The target was a BetR domain-containing protein from Ruminococcus, and the sequence used may be just one domain of it.

Target sequence: MTDTQLLMSCIKNCKLNVKSVAAQLNLTRQGFWKKITGRSEFKQSEIGKLTRLLKLDVDTQYKIFFANAVD

The binder was an antibody Fv, starting from: VH: EVQLVESGGGLVKPGGSLKLSCAASGFTFSKYHMSWVRQTPEKRLELVAHISHDGSSKYYPDTVKGRFTISRDNAKNTLYLQMSSLKSEDTAMYYCTRNYGNALIFEYWGQGTTLTVSS VL: DIVMTQSHKFMSTSVGDRVSITCKASQDVDEFLAWYQQRPGQSPKLLIYSADARHTGVPDRFTGSGSGTDFTFTISSVQAEDLAVYYCQQILKLPTTFGGGTKLEIK

In silico complex, binder last:
């Protein structure tokens, strides 16, 4: 389950915005918003791209994408 | 149709305790994160507590941390807020809310229940 | 905490008018902003999330715009039932915080 608050914070800390990150993932703004909020799941390729783009360390990546497994 | 019905509000003296309940219906309660949001007499809105769908994660702002406890009973479709060490600043209308996905966006609100903390 | 400022506590308008309510964040919150409506005697209702996305069932006369620190909520043609207090909310940082509200009065 995606940690929305932590992910949004990471986007902002890298001086990025929803529009530019969505474009990097080949997603619409609304499609990306659904994934940020957990209404839709990220693909493994998207997690990889986000990790590089946001410069996530292993601990932060785990906290954002993997700390709460899908029910 | 999503329905959230709060109860348990009342008049309490400073230092007292009170437990609020919220009965949920019209949706699969155990699939949704829930929050308590309060509205002060000055009409300011404040998050007071948040709980994940399975109860494994909770959040409290510093203003209530240590005094309030959010909990849920998914078998009874009920959300709770246990409040202790109550202060006059806790006087407010307390709303039960269902979150929009994993975000702290309050998609549906109950009618609210009033807490008054007064000597 | 991020302070959300709605500089106009009251605004007066007439049915059919276009009205805009502003909200300013003390820090850049990107698009992570929501708008709520609270009619007299009712609980708040979510109208807009992600700065400009309408929640289900919200009429298209309600629009949101802006990013960063400056946000605008617009009613394109005010109806009598739009008498309410309107609140903005930043959802980027904990604790999530609301503006003080803008009461729209209908002449």
């Amino acid at each position: 389950m995606t940690d929305t608050q932590l992910l949004m914070s990471c986007i902002k800390n890298c001086k990025l915005n929803v529009k530019s990150v969505a474009a990097q993932l080949n997603l619409t703004r609304q499609g990306f918003w659904k994934k940020i909020t957990g209404r839709s799941e990220f693909k493994q390729s998207e997690i990889g791209k986000l990790t590089r783009l946001l410069k996530l360390d292993v601990d932060t990546q785990y906290k954002i994408f993997f700390a709460n497994a899908v029910d | 149709e999503v329905q959230l019905v709060e109860s348990g509000g009342g008049l309490v003296k400073p230092g007292g305790s009170l437990k609020l309940s919220c009965a949920a219906s019209g949706f699969t309660f155990s699939k949704y994160h829930m929050s308590w949001v309060r509205q002060t007499p000055e009409k300011r809105l404040e998050l007071v507590a948040h709980i994940s769908h399975d109860g494994s994660s909770k959040y409290y702002p510093d203003t209530v941390k240590g005094r309030f406890t959010i909990s849920r009973d998914n078998a009874k479709n009920t959300l709770y807020l246990q409040m202790s060490s109550l202060k006059s600043e806790d006087t407010a209308m307390y709303y039960c809310t269902r979150n929009y996905g994993n975000a702290l966006i309050f998609e549906y609100w109950g009618q609210g229940t009033t807490l008054t903390v007064s000597s | 905490d991020i302070v959300m400022t709605q500089s106009h506590k009251f605004m007066s308008t007439s049915v059919g008018d276009r009205v805009s309510i502003t909200c300013k964040a003390s820090q850049d919150v990107d698009e992570f902003l929501a708008w709520y409506q609270q009619r007299p005697g009712q609980s708040p209702k979510l109208l807009i999330y992600s700065a400009d996305a309408r929640h289900t069932g919200v009429p298209d006369r309600f629009t949101g715009s802006g990013s960063g620190t400056d946000f605008t909520f617009t009613i394109s043609s005010v109806q009598a039932e739009d008498l309410a207090v309107y609140y903005c909310q930043q959802i980027l940082k904990l604790p999530t915080t609301f503006g003080g509200g803008t009461k729209l009065e209908i002449k």

Residues are numbered sequentially along each chain. H: and L: mark the binder's heavy and light chains, and unprefixed residues belong to the target. All structures and binding outcomes here were computed, and none was measured.

The site combined helical residues, including Q5, M8, K12, V18, R29, W33 and T37, with loop residues such as M1, T2, N17 and R39. In the starting model, the light chain gathered around M8, V18 and W33 and formed salt bridges to K12 and R29. The heavy chain met M1, T2, T37 and R39, mostly through CDR-H3. This design served as the first lead.

## Trial 1: L:F32Y

Modeling suggested that, with L:F32Y, the binder roughly retained its affinity for the target. In CDR-L1, tyrosine lay against M8, V18 and W33, just as phenylalanine had, although the framework residue L:Y49 lost touch with W33. The ring seemed to do the same job with or without a hydroxyl, and the lead was unchanged.

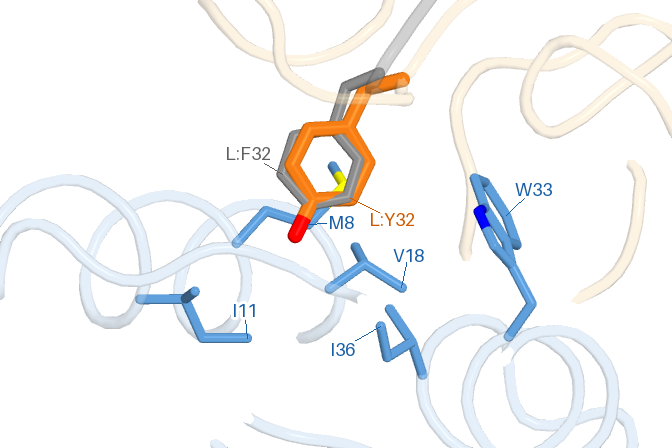
L:F32Y near M8, V18 and W33, with the old side chain in gray, the new one in orange and target residues in blue. Dashes in these pictures mark polar contacts in a single prediction; only those that persist from model to model count as bonds in the text.

## Trial 2: H:Y100S/L:L94H

When it came to H:Y100S/L:L94H, predicted binding got much worse. H:Y100, in CDR-H3, had rested against T37 and R39, while L:L94, in CDR-L3, only grazed Q5. The variant could not be placed reliably on the target. Trading a broad ring for a small serine was a plausible cause, but the histidine may have contributed. Both mutations were dropped.

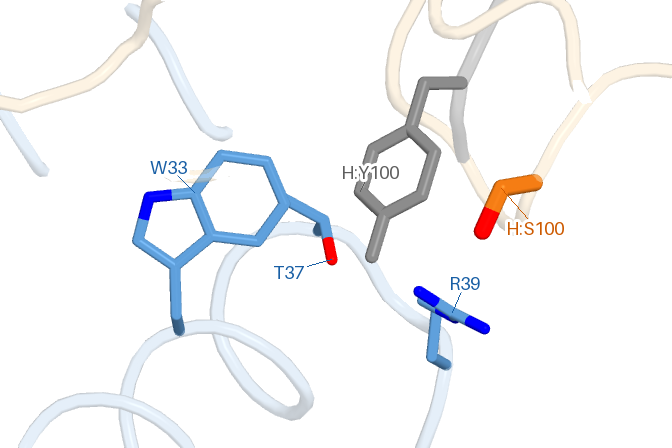
H:Y100S beside W33, T37 and R39.

## Trial 3: H:S56D/H:Y100D

H:S56D/H:Y100D, placed in the current lead, shifted predicted binding unfavorably and was discarded. H:S56, in CDR-H2, had only skimmed N68. An aspartate at H:100 might in principle have paired with R39, but it offered little of the tyrosine's packing surface. No trustworthy complex emerged, and the effects of the two mutations could not be separated.

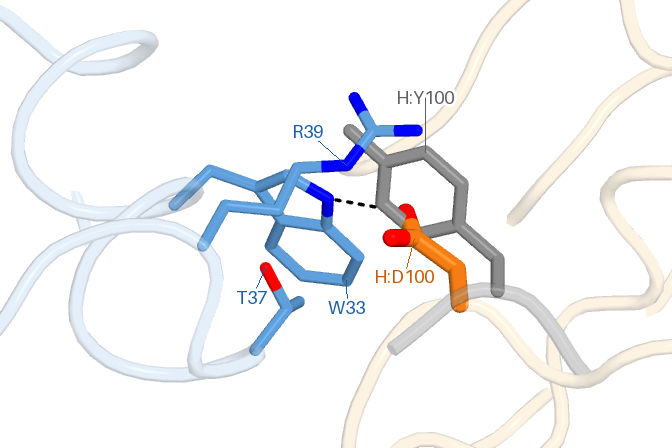
H:Y100D with W33, T37 and R39.

## Trial 4: H:G101N/L:D28S

Carrying H:G101N/L:D28S, the modeled complex appeared far less stable than the current lead. H:G101 had lightly brushed T37 and R39, and L:D28 had formed a salt bridge with K12. Replacing a glycine can crowd or strain a loop, while serine lacks the charge to pair with lysine. With no dependable structure, either explanation remained possible, and neither mutation was kept.

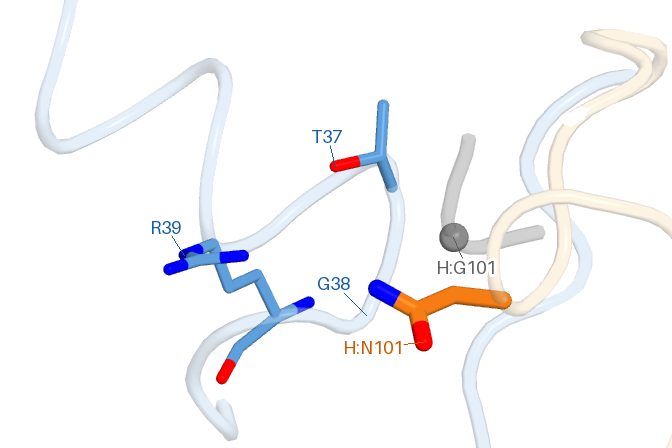
H:G101N next to T37, G38 and R39.

## Trial 5: H:N102K/H:L104W

The models suggested that, with H:N102K/H:L104W, the binder lost much of its affinity. H:N102 had touched M1 and T37, hydrogen-bonded to the backbone of T2, and made a backbone-to-backbone hydrogen bond with T37. H:L104 had scarcely reached Q5. A long, charged lysine could have upset that close polar fit, or tryptophan could have been too bulky. The variant's position on the target was uncertain, and the lead stood.

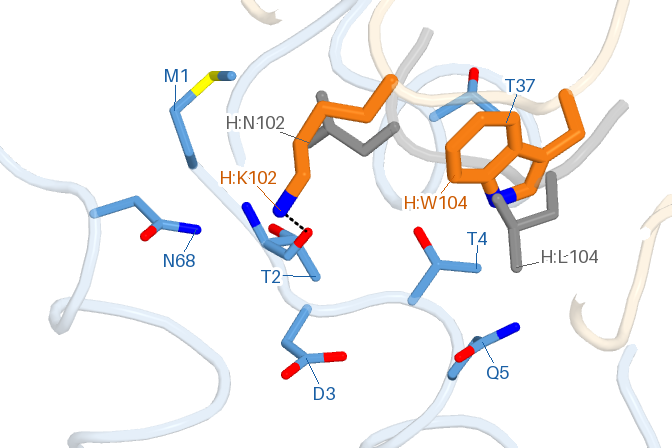
H:N102K/H:L104W near M1, T2, Q5 and T37.

## Trial 6: H:Y100R/L:F32L

With H:Y100R/L:F32L, computed binding became much worse, and the pair was rejected. Both mutations removed aromatic rings, one facing T37 and R39, the other nestled among M8, V18 and W33. Arginine might have been repelled by R39, and leucine might have filled the hydrophobic patch poorly. No convincing binding mode was found to distinguish these ideas.

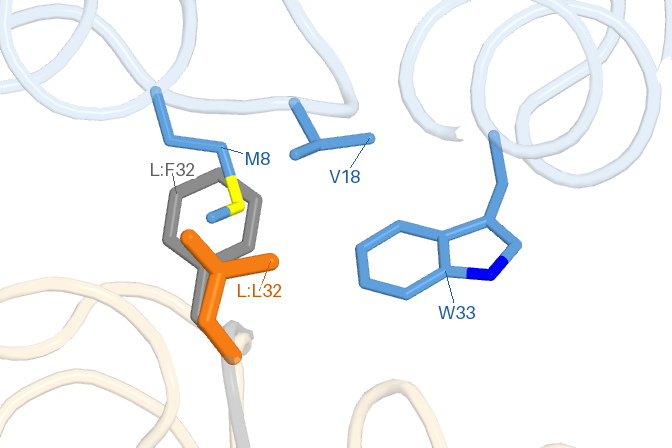
L:F32L near M8, V18 and W33, with the variant laid onto the earlier design's pose.

## Trial 7: L:E31D/L:L94I

Introduced into the current lead, L:E31D/L:L94I shifted predicted binding favorably. The shorter acid at L:31 kept the salt bridge with R29 and now lay against that arginine instead of V18. L:I94 made fuller contact with Q5 than leucine had.

Elsewhere, H:Y100 reached W33, L:D30 gained a salt bridge with K12, and L:S50 gained a backbone hydrogen bond to R29, while L:L92 let go of K12. These conservative mutations may have let the whole interface settle more closely, though neither could take the credit alone. Both were carried into the new lead.

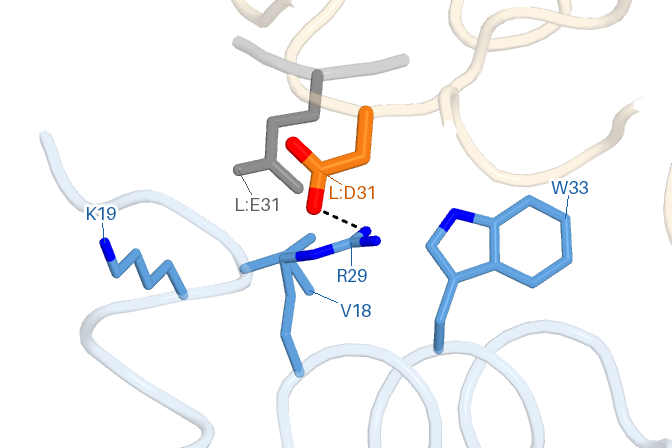
L:E31D among V18, K19, R29 and W33.

## Trial 8: L:S50N/L:L92I

With L:S50N/L:L92I, the complex was predicted to be far less stable than the current lead. L:S50, in CDR-L2, had hydrogen-bonded to R29 while sitting against W33. L:L92 had touched M8 and bonded to Q5 through its backbone. A larger asparagine, or an isoleucine branching close to the backbone, could have disturbed these arrangements. The modeled pose was too uncertain to tell, and both were dropped.

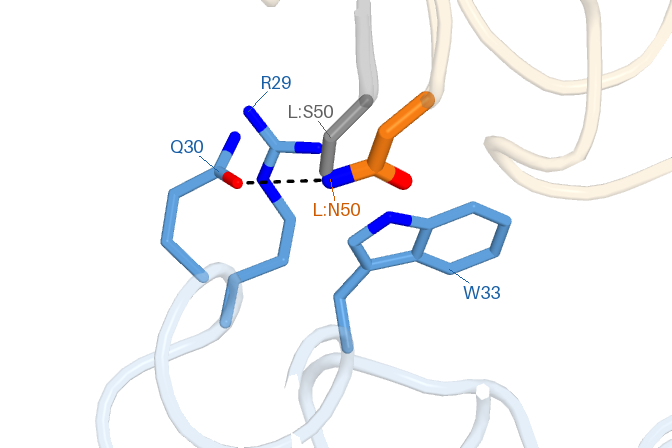
L:S50N beside R29, Q30 and W33.

## Trial 9: H:Y100E/L:D31E

Modeling indicated that H:Y100E/L:D31E cost the binder much of its affinity. The pair removed the ring lying against W33 and R39 and restored the longer acid opposite R29, leaving no reliable complex. Because L:E31 had been compatible with the starting interface, suspicion fell mainly on H:100, although this was not a clean test. The lead was retained.

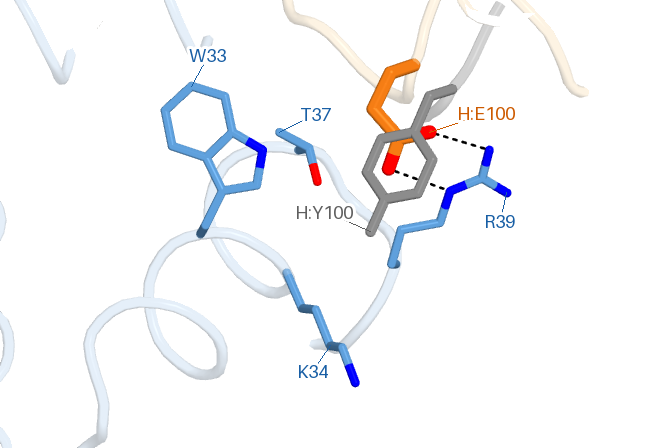
H:Y100E with W33, K34, T37 and R39.

## Trial 10: L:F32Y

As for L:F32Y in the updated lead, predicted binding got worse, and phenylalanine stayed. Tyrosine kept M8, V18 and W33 but lost the contact that L:F32 now made with I36. H:Y100 also parted from W33, H:N102 from M1, and L:D30 packed less against K12. L:D31 picked up V18 and L:L92 regained K12.

The hydroxyl may have been harder to accommodate in this rearranged interface. A mutation that had been neutral in trial 1 did not remain so in a different background.

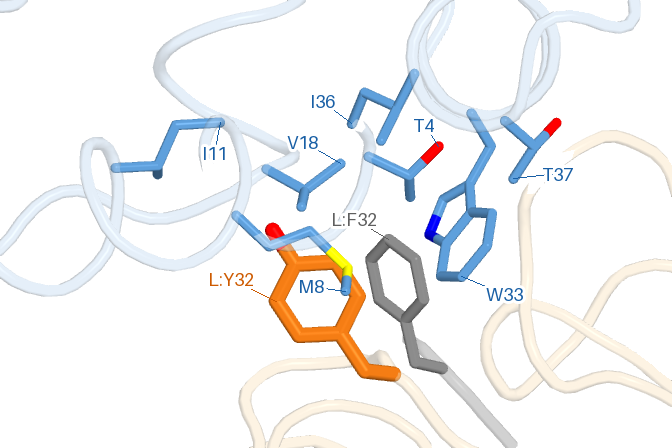
L:F32Y surrounded by M8, V18, W33, I36 and T37.

## Trial 11: H:Y100H

H:Y100H, made in the current lead, moved predicted binding sharply in the unfavorable direction and was discarded. The tyrosine had spanned W33 and R39, whereas the histidine variant had no well-defined placement. This single mutation isolated the importance of H:100. Aromaticity alone was apparently insufficient, perhaps because histidine's ring is smaller and more polar.

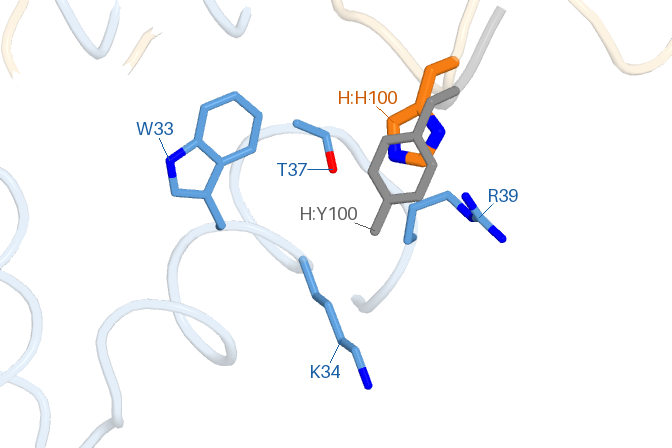
H:Y100H near W33, K34, T37 and R39.

## Trial 12: L:D30V/L:L92A

Bearing L:D30V/L:L92A, the computed complex looked less stable than the current lead. Valine still touched K12 and N17, but lost aspartate's salt bridge with K12 and its hydrogen bond to the V18 backbone. Alanine at L:92 only grazed M8 and Q5, and the backbone bond to Q5 disappeared.

The neighbors adjusted: L:D31 took over the bond to V18 but packed less against R29, and L:D28 exchanged its K12 salt bridge for a backbone hydrogen bond. This evidently did not make up for the lost charge pairing and packing. Neither mutation was kept.

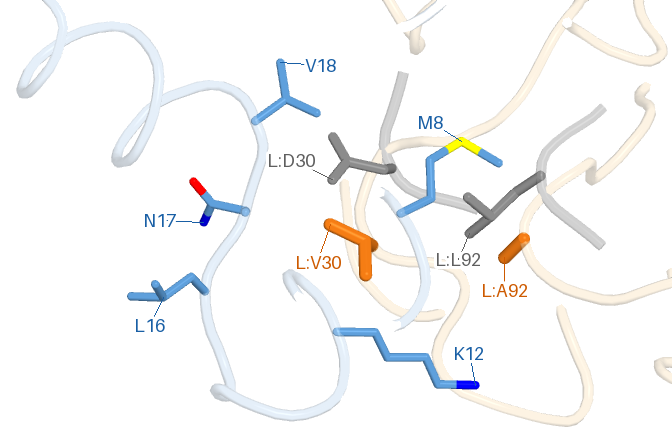
L:D30V/L:L92A beside M8, K12, N17 and V18.

## Trial 13: H:Y100W

Modeling suggested that the binder's affinity was about the same with H:Y100W. Tryptophan preserved the contacts with W33 and R39 and extended to K34. Meanwhile, H:H33 lost contact with M1, H:N102 its packing against T37, and L:D30 its contact with N17. A larger ring was therefore tolerated, with gains and losses that may have canceled. The lead kept its tyrosine.

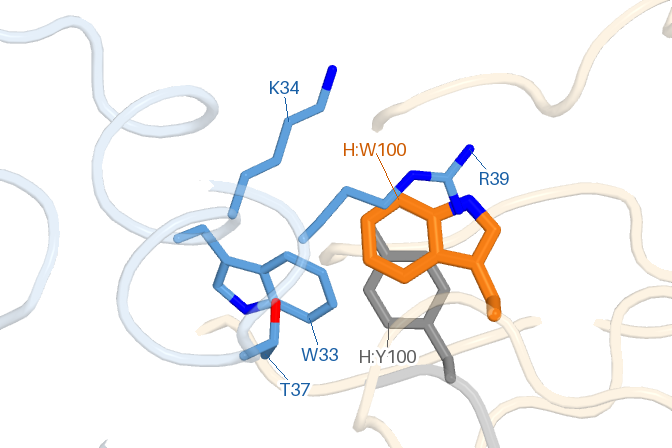
H:Y100W alongside W33, K34, T37 and R39.

## Trial 14: L:D31Q

When it came to L:D31Q, binding was predicted to get much worse. Glutamine still touched R29, but a neutral hydrogen bond replaced the salt bridge. H:H33 and H:N102 also drew away from M1, and L:D30 packed less against K12. Since both aspartate and the similarly sized glutamate had paired with R29, the missing negative charge was the likeliest explanation. Aspartate stayed.

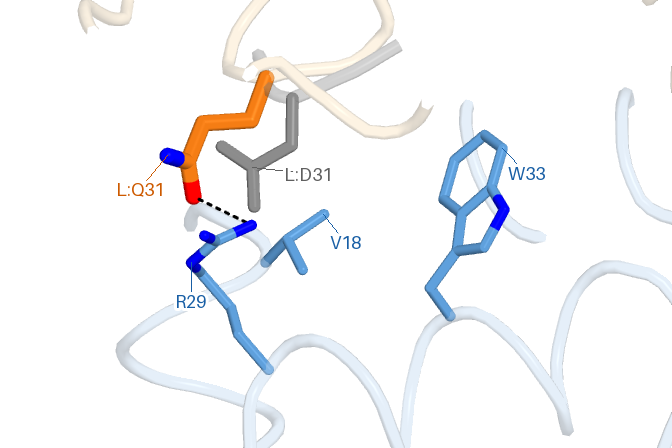
L:D31Q with V18, R29 and W33.

## Trial 15: H:I105L

Placing H:I105L in the current lead produced a large favorable shift in predicted binding. This CDR-H3 residue lay against W33 both before and after, and elsewhere the contact with V18 simply passed from L:F32 to L:D31. The contacts did not explain so large a gain. Leucine branches farther from the backbone and may have fitted the tryptophan or the loop better. The variant became the lead.

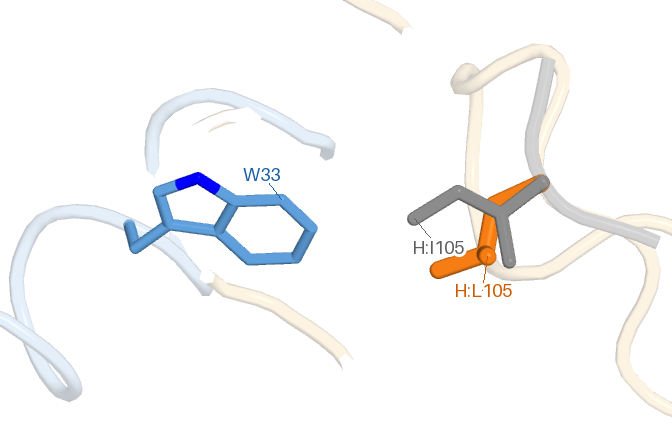
H:I105L next to W33.

## Trial 16: H:Y100W/L:I91L

Carrying H:Y100W/L:I91L, the modeled complex appeared more stable than the current lead. Tyrosine at H:100 had been touching W33, T37 and R39. Tryptophan kept W33 and R39, added K34 and hydrogen-bonded to T37. L:91, in CDR-L3, remained against W33. L:F32 also reached T37 and L:Y49 reached K34, while H:N102 gave up its packing against T37.

H:Y100W alone had been neutral in an earlier lead, so the gain could have come from L:I91L, from the pair, or from the presence of H:L105. Both mutations were carried forward.

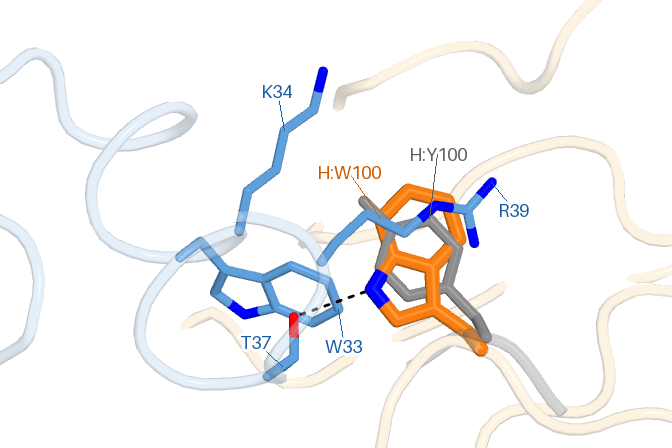
H:Y100W amid W33, K34, T37 and R39.

## Trial 17: L:F32N

The computation suggested that, with L:F32N, the binder lost a great deal of affinity. Phenylalanine had pressed against M8, W33 and T37. Asparagine kept M8 but only hydrogen-bonded to W33 and no longer reached T37. L:D28 and L:D30 also lost their salt bridges with K12, though L:D28 gained a backbone hydrogen bond to it. The ring seemed both to cover a hydrophobic patch and to position CDR-L1, so it was retained.

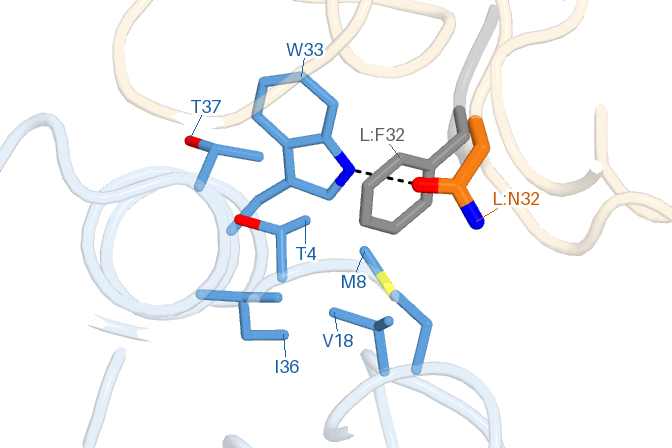
L:F32N near M8, V18, W33 and T37.

## The resulting design

The best design overall came from trial 16 and carried H:Y100W/H:I105L/L:E31D/L:I91L/L:L94I. Its predicted binding was far better than the starting design's, and its interface was modeled with confidence.

Final sequence: VH: EVQLVESGGGLVKPGGSLKLSCAASGFTFSKYHMSWVRQTPEKRLELVAHISHDGSSKYYPDTVKGRFTISRDNAKNTLYLQMSSLKSEDTAMYYCTRNWGNALLFEYWGQGTTLTVSS VL: DIVMTQSHKFMSTSVGDRVSITCKASQDVDDFLAWYQQRPGQSPKLLIYSADARHTGVPDRFTGSGSGTDFTFTISSVQAEDLAVYYCQQLLKIPTTFGGGTKLEIK

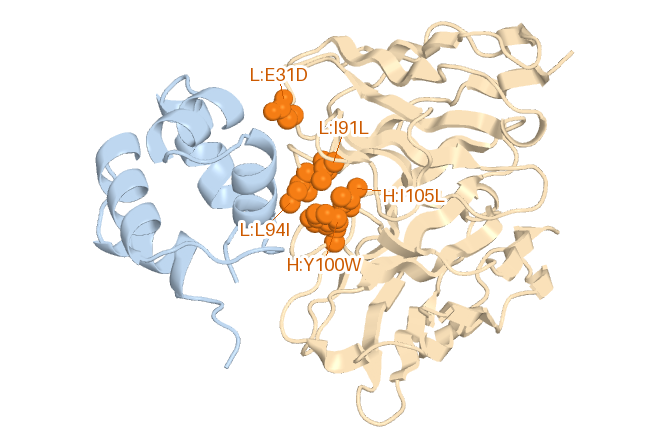
The whole final complex, with the target in pale blue, the binder in pale orange and side chains that differ from the start as orange spheres.

## What the target wanted

The predictions favored a largely hydrophobic enclosure for W33, built from H:W100, H:L105, L:F32, L:Y49 and L:L91. They called for a large aromatic at H:100, either tyrosine or tryptophan, and preferred phenylalanine at L:32. Leucine at H:105 gave the clearest gain from a single mutation.

Around this core, the models favored acids facing the target's basic residues: L:D31 and L:D52 at R29, and L:D28 and L:D30 at K12. Only at L:31 was the loss of charge tested alone. H:E107 paired with R39, while H:R98 placed a like charge nearby, but neither was varied.

The best model also used H:N102 to bond with the backbones of T2 and T37, a small L:S50 beside R29, and aliphatic residues at L:92 and L:94 against M8 and Q5. Evidence at these positions came only from paired mutations.

Above all, the predictions argued against small or charged residues at H:100, even histidine, against a polar replacement for the L:32 ring, and against neutralizing L:31.